# Designing a minibinder against an ArsR family regulator

A phenylalanine in a surface loop was the landmark of this site, flanked by aliphatic side chains and scattered charges. It belonged to an ArsR family transcriptional regulator from a Candidatus Aenigmatarchaeota archaeon. All structures and outcomes here were computed predictions, untested by experiment.

Target sequence: MKPNEYLDEISYLFASSLSRKILIAIDILSFTTPTVIAKIIKTSPSNVSTKLIKLREKGLVVCLTPERKKGRIYGLTKKGEYVIKFFDGYKAELNLNRELFEIKYVGSKIKRL

Starting 79-residue minibinder: YSYNSRYAAIAQLYVRAGFSPEFAELLLSAVEAGASAREILRAIRRYLRENPGEDNDQIAEMFDSEEAIEYFLRRLRRV

Predicted starting complex, target first:
């Protein structure tokens, strides 16, 4: 796809660091809730939900559980997956490298499944 | 970018969101071992019974069905 095909969406994400961080968190987690996102980026769940409405209007996210009153789960649309690639350099905004979690240690617990 | 790096990032975000490290380790180890959505759901429900706590509501909301876990796995196992 050409970069300017989604110029409005890309421009919006450049202008809104909060919306950008929300989209990146959903991308990394595959799916999540406004409460989880809010804790990750240190803002209110209502502030996250407001931005999710805008992101949904732009076709970047989808609610996977529309029947729920609370704890609605959001994932990326295919458009959202494409658009977020323009922001791969912004993943450092979540400061992930300082708290690496070692998977090797946990492998011994998988026997309980 | 290794498979372990992606899981480390996911685990860090779960812990930052208030999930226990034990839950994050259970989930991601099961995914790495190729566990099915049904096996993961069973393991999560056992974890919730054995480890009562306030973060359990969040876990139950996100991982409440095989369908939710299948979506999670499909996205996570994508390159």

The binder's fifth helix and the loop before it lay against that phenylalanine, target F31, while its first helix met target I28 and L29. Each mutant was compared with the parent sequence, meaning the best design so far. All edits were to the binder.

## L13A

L13, in helix 1, packed against target I28, L29, I40, L94 and L96. With alanine there, the model flagged a large loss of affinity. No reliable complex emerged, probably because a methyl group could not fill this hydrophobic pocket.

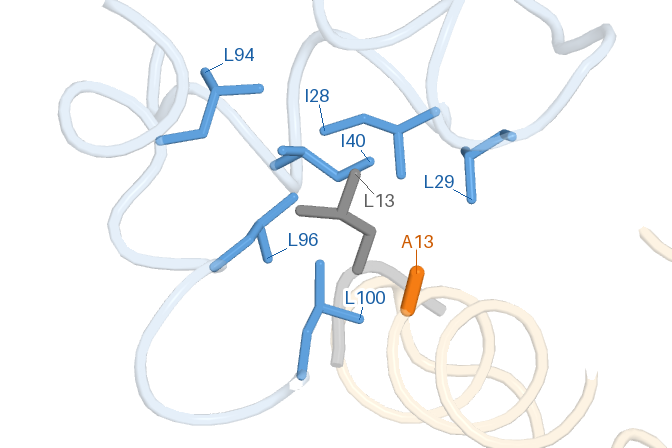
L13A beside target I28, L29, I40, L94 and L96, with the old side chain gray, the new one orange and target residues blue. In every panel, a dashed line is a polar contact in that particular model; the discussion ignores those that don't recur across predictions.

## E25V

E25, in helix 2, only grazed target Y105, V106 and K109. Compared with the parent sequence, the mutant showed essentially unchanged predicted affinity and was not kept. Valine merely brushed target R112, suggesting a peripheral position.

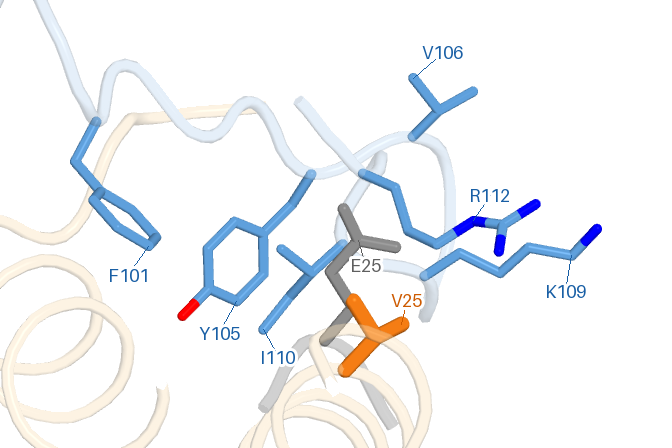
E25V near target Y105, V106, K109 and R112.

## A30F

A30, also in helix 2, had no lasting target contact. The computed effect of phenylalanine on binding was unfavorable. The binder no longer docked convincingly, perhaps because the ring needed more room than was available.

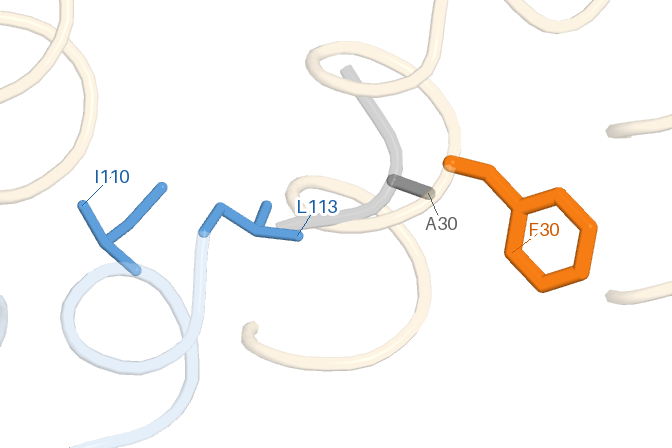
A30F near target I110 and L113.

## F63L

Binder loop residue F63 rested on target F31. Leucine yielded a binder predicted to be looser. Its placement became uncertain, hinting that a branched aliphatic group could not replace contact between aromatic rings.

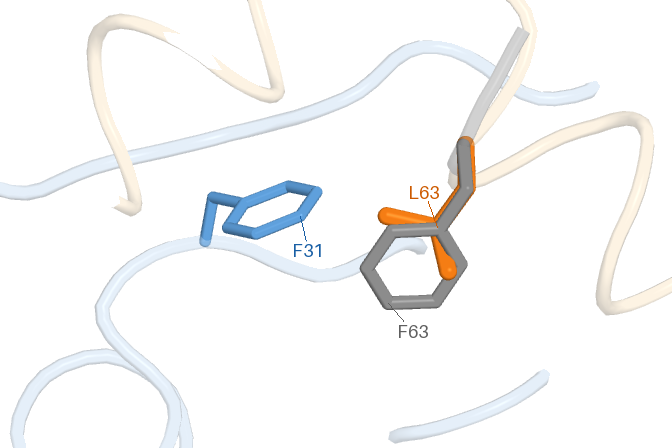
F63L beside target F31.

## S5E

S5, early in helix 1, made no persistent target contact. Glutamate was flagged for a predicted affinity gain, and this mutant became the parent sequence. E5 formed a salt bridge with target K91, and binder I10 gained contact with target L29. Pairing opposite charges plausibly helped seat the helix.

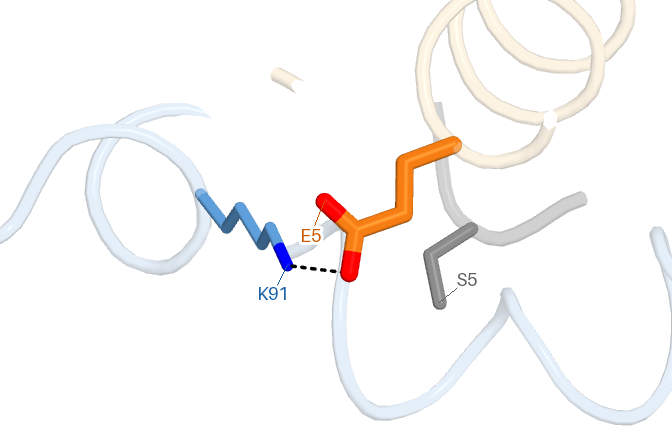
S5E beside target K91.

## A11L

A11, in helix 1, skimmed target I103. Against the parent sequence, the leucine mutant lost predicted affinity. L11 found no stable partner, and binder I10 lost target L29, although binder A17 gained target I40. The extra bulk may have disturbed the helix's fit.

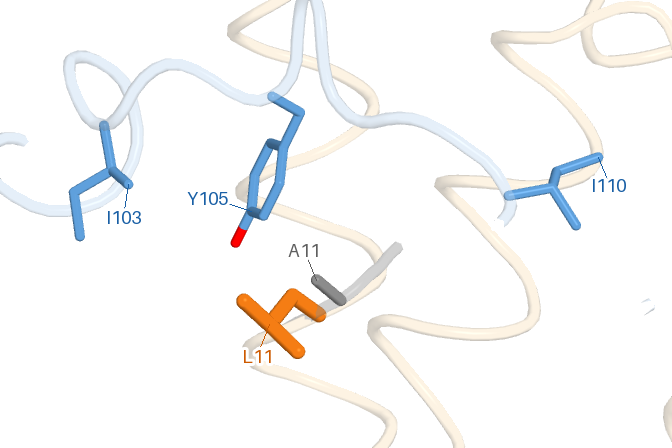
A11L near target I103, Y105 and I110.

## Q58M

In the parent sequence, Q58 of helix 4 only lightly touched target T35, V36 and K39. Methionine's modelled effect on binding was favorable, and the edit was carried forward. M58 packed against target K39, plausibly suiting the lysine's hydrocarbon stem. The binder also shifted, gaining target F101, Y105 and I110 while losing its salt bridges from E5 to target K91 and R75 to target D27, so the benefit may not have been purely local.

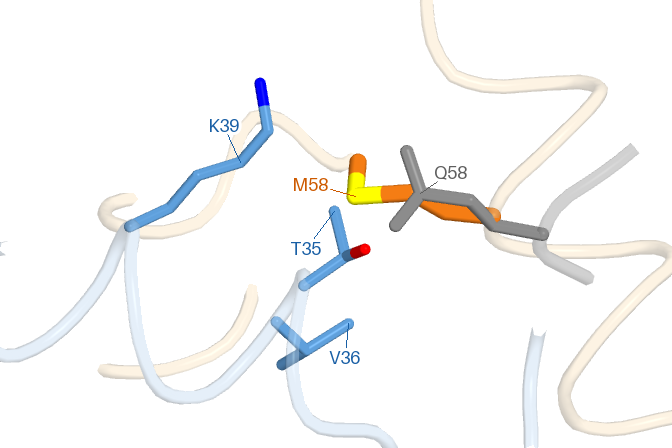
Q58M beside target T35, V36 and K39.

## R16A

R16, in helix 1, packed on target I40 and hydrogen-bonded to the backbone of target L94 and N95. Alanine gave a looser binder in the prediction. A16 scarcely reached target K39, and other helix 1 contacts fell away. Arginine's reach and hydrogen-bond donors had probably secured this edge.

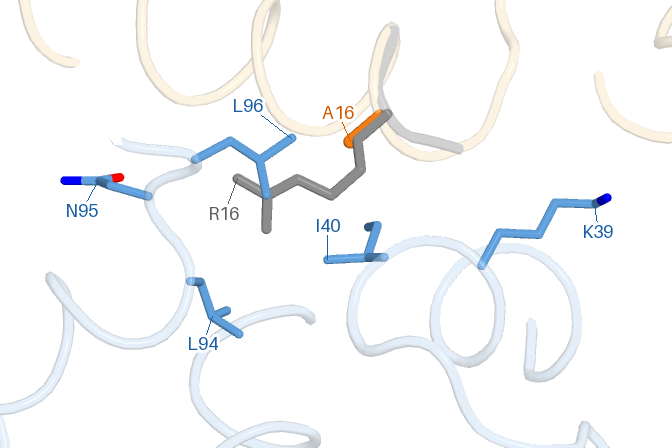
R16A near target K39, I40, L94 and N95.

## I10V, L28F and M58R

Binder I10 contacted target I28 and L29, binder L28 in helix 2 lay on target Y105, and M58 met target K39. Together, the edits were flagged for a predicted affinity loss. V10 kept its partners, binder F28 had none, and R58 packed on target T35 while bringing positive charge near target K39. Repulsion was a plausible cause, but no edit was isolated.

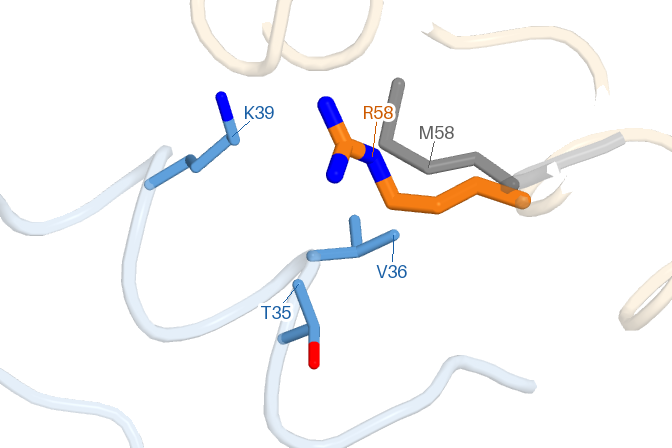
M58R beside target T35, V36 and K39.

## L13I

This edit put an isomer in place of L13, still nestled among target I28, L29, I40, L94 and L96. Relative to the parent sequence, predicted affinity fell sharply. No dependable docking remained. Isoleucine branches closer to the backbone, so the pocket apparently required leucine's shape as well as its size.

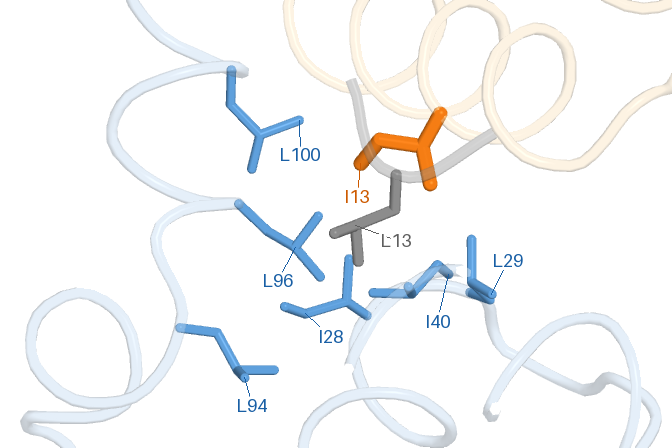
L13I among target I28, L29, I40, L94 and L96.

## Y14F, E25R and Y71F

Y14 in helix 1 touched target L29, E25 now touched target Y105, and Y71 in helix 5 touched target F31. The combined effect on computed binding was strongly unfavorable. Both phenylalanines retained their partners, F71 added target L64, and R25 only grazed target Y105. Helix 1 contacts rearranged, but none of this clearly explained so large a drop.

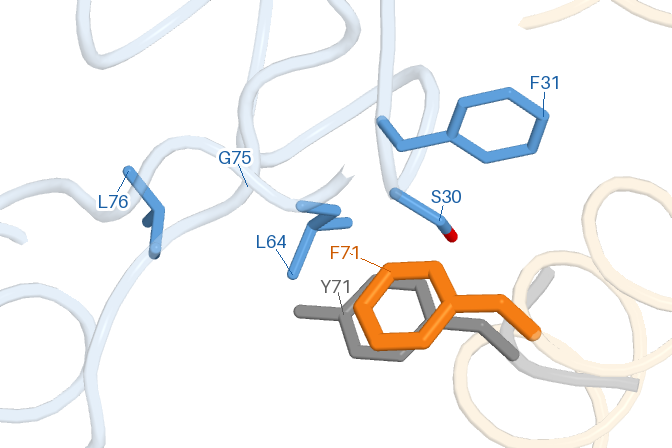
Y71F beside target S30, F31, L64 and L76.

## R75H

R75, in helix 5, packed on target S30, hydrogen-bonded to the target L76 backbone and formed a salt bridge with target E81. Histidine produced a binder expected to be weaker. H75 kept only target S30, and the binder shifted, losing helix 1 contacts with target F101. Shorter and mostly neutral, histidine was probably a poor partner for the glutamate.

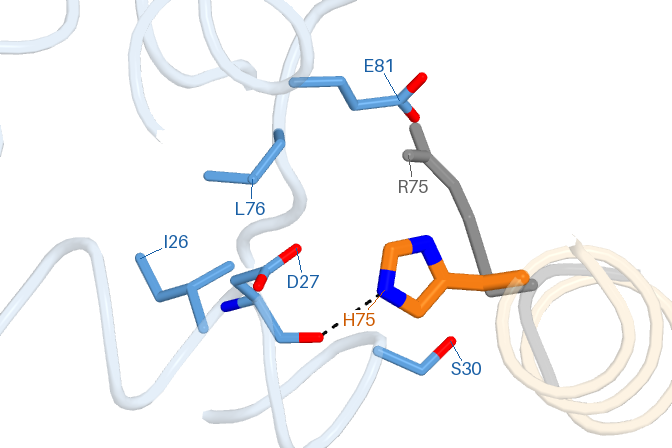
R75H near target D27, S30, L76 and E81.

## E5Y, F19T and R75I

E5 now contacted target R98 and F101, binder loop residue F19 lay on target V36, and R75 engaged target S30, L76 and E81. The model flagged a large affinity loss for this mutant. It offered no trustworthy complex. Removing the salt-bridging side chains may have contributed, though the edits could not be separated.

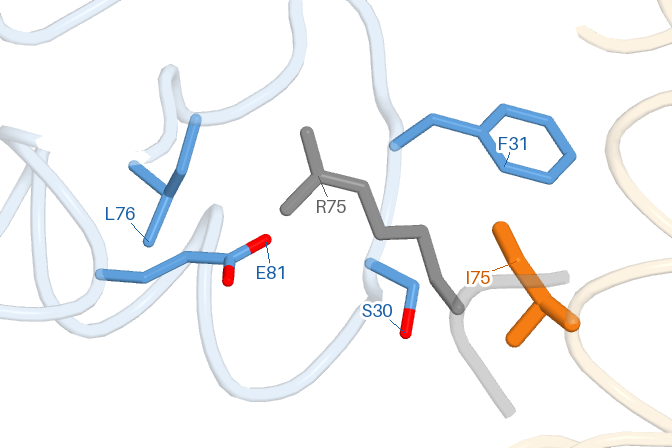
R75I near target S30, F31, L76 and E81.

## A9E, F19I and F72M

A9, in helix 1, brushed target I28, L96 and F101, while F19 packed on target V36 and F72, in helix 5, on target F31. The mutant gained predicted affinity over the parent sequence and replaced it.

E9 paired with target K91 and packed on L96, I19 barely reached target V36, and M72 contacted target S30 and F31. The binder shifted, giving up some contacts with target F101 and Y105, while binder Y71 gained a hydrogen bond to the target L76 backbone. The new salt bridge and methionine's flexibility may both have helped, but credit belonged to the set.

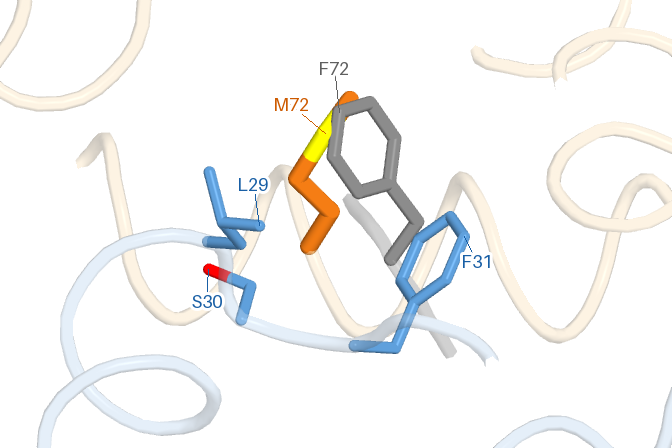
F72M beside target L29, S30 and F31.

## A33G

A33, in helix 2, had no regular target partner. Glycine's predicted effect on binding was negligible, and the parent sequence stayed. G33 made no steady contact either, consistent with a position outside the interface.

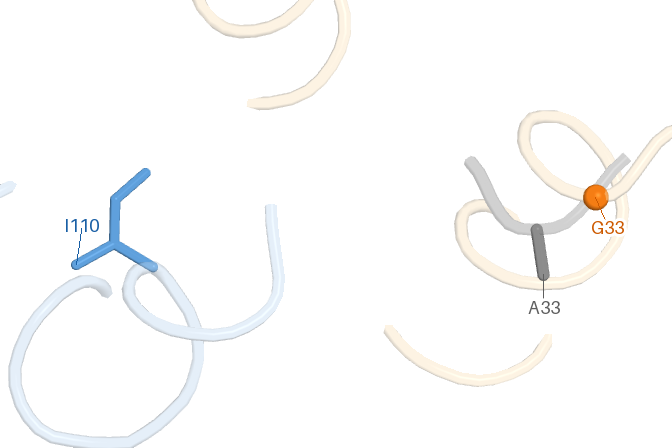
A33G near target I110.

## I19A, D64E and R75W

I19 grazed target V36, and binder loop residue D64 paired with target R68. R75 now formed salt bridges with target D27 and E81 and hydrogen-bonded to target S30. These edits yielded a much looser modelled binder.

A19 lost contact, E64 kept its salt bridge, and W75 spread over target S30, F31, L64 and G75 as the binder moved. Added packing may have failed to replace arginine's charge pairing, although the other edits could have contributed.

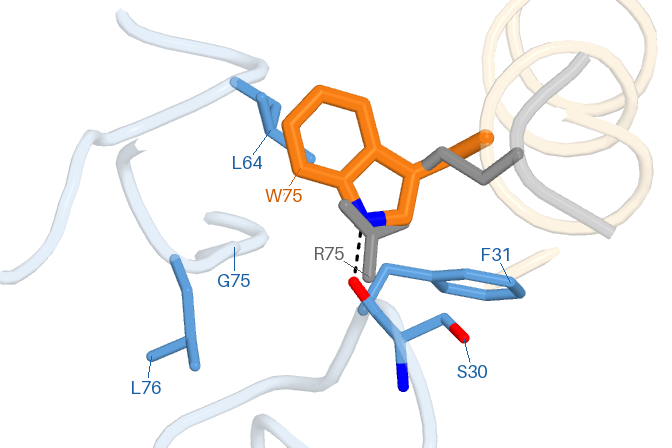
R75W near target S30, F31, L64 and G75, with the old binder superimposed on the new pose.

## I10A

I10, in helix 1, packed against target I28 and L29. Alanine was flagged for a steep fall in predicted affinity. A10 hardly touched either residue, and the binder shifted. Valine had preserved those contacts in an earlier combination, suggesting that reaching this patch took more than a methyl group.

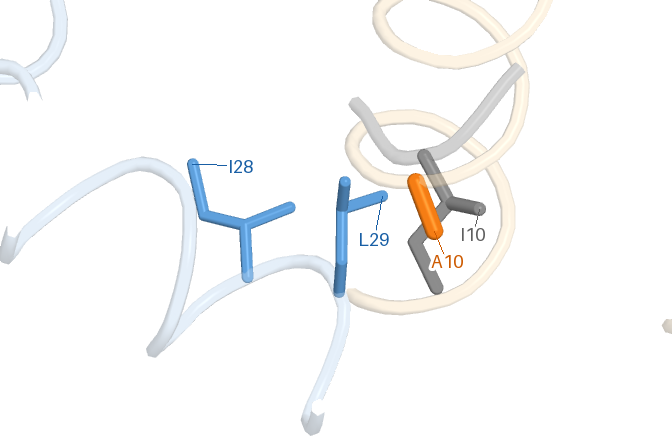
I10A beside target I28 and L29.

## L13V, Y14R and R42V

L13 occupied its hydrophobic pocket, Y14 lay on target L29, and R42, in helix 3, packed on target L113 and hydrogen-bonded to its backbone. Compared with the parent sequence, the mutant lost much of its predicted affinity. No convincing arrangement was found. The earlier single edits made L13V a likely contributor, without clearing the others.

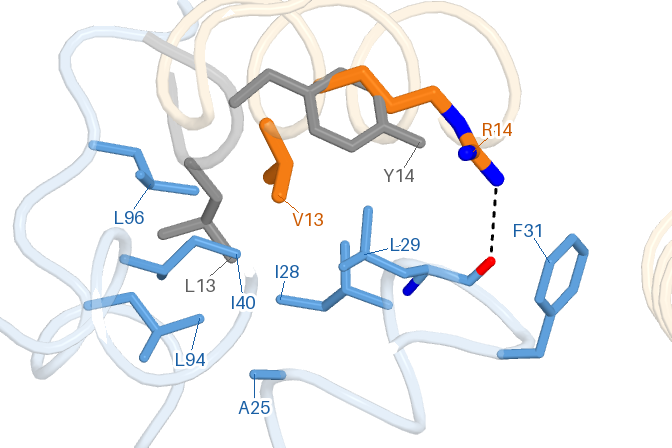
L13V and Y14R near target I28, L29, I40, L94 and L96.

## What the predictions favored

The best design carried S5E, A9E, F19I, Q58M and F72M. It was predicted to bind far better than the start, with a confidently modelled interface.

Final sequence: YSYNERYAEIAQLYVRAGISPEFAELLLSAVEAGASAREILRAIRRYLRENPGEDNDMIAEMFDSEEAIEYMLRRLRRV

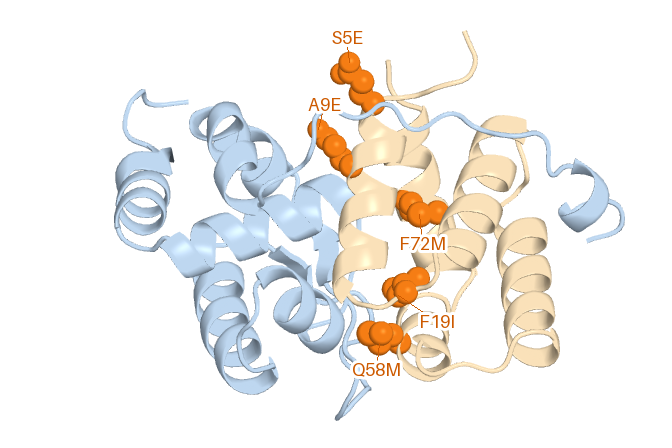
The whole final complex, with the target pale blue, the binder pale orange and side chains that differ from the start as orange spheres.

The predictions favored a hydrophobic anchor on binder helix 1: leucine at 13 in the pocket around target I28, L29, I40, L94 and L96, supported by isoleucine at 10 and by arginine at 16 reaching the target backbone. Target F31 was best served by keeping phenylalanine at binder position 63, with Y71 and M72 nearby in the final design.

Around these contacts, the models favored complementary charge: binder R75 against target D27 and E81, and a helix 1 glutamate near target K91. Methionine at binder position 58 suited the surface around target V36 and K39.

The predictions argued against shrinking or reshaping L13, trimming I10 or R16 to alanine, replacing R75, and adding bulk at binder positions 11 or 30. More tentatively, they also disfavored positive charge beside target K39.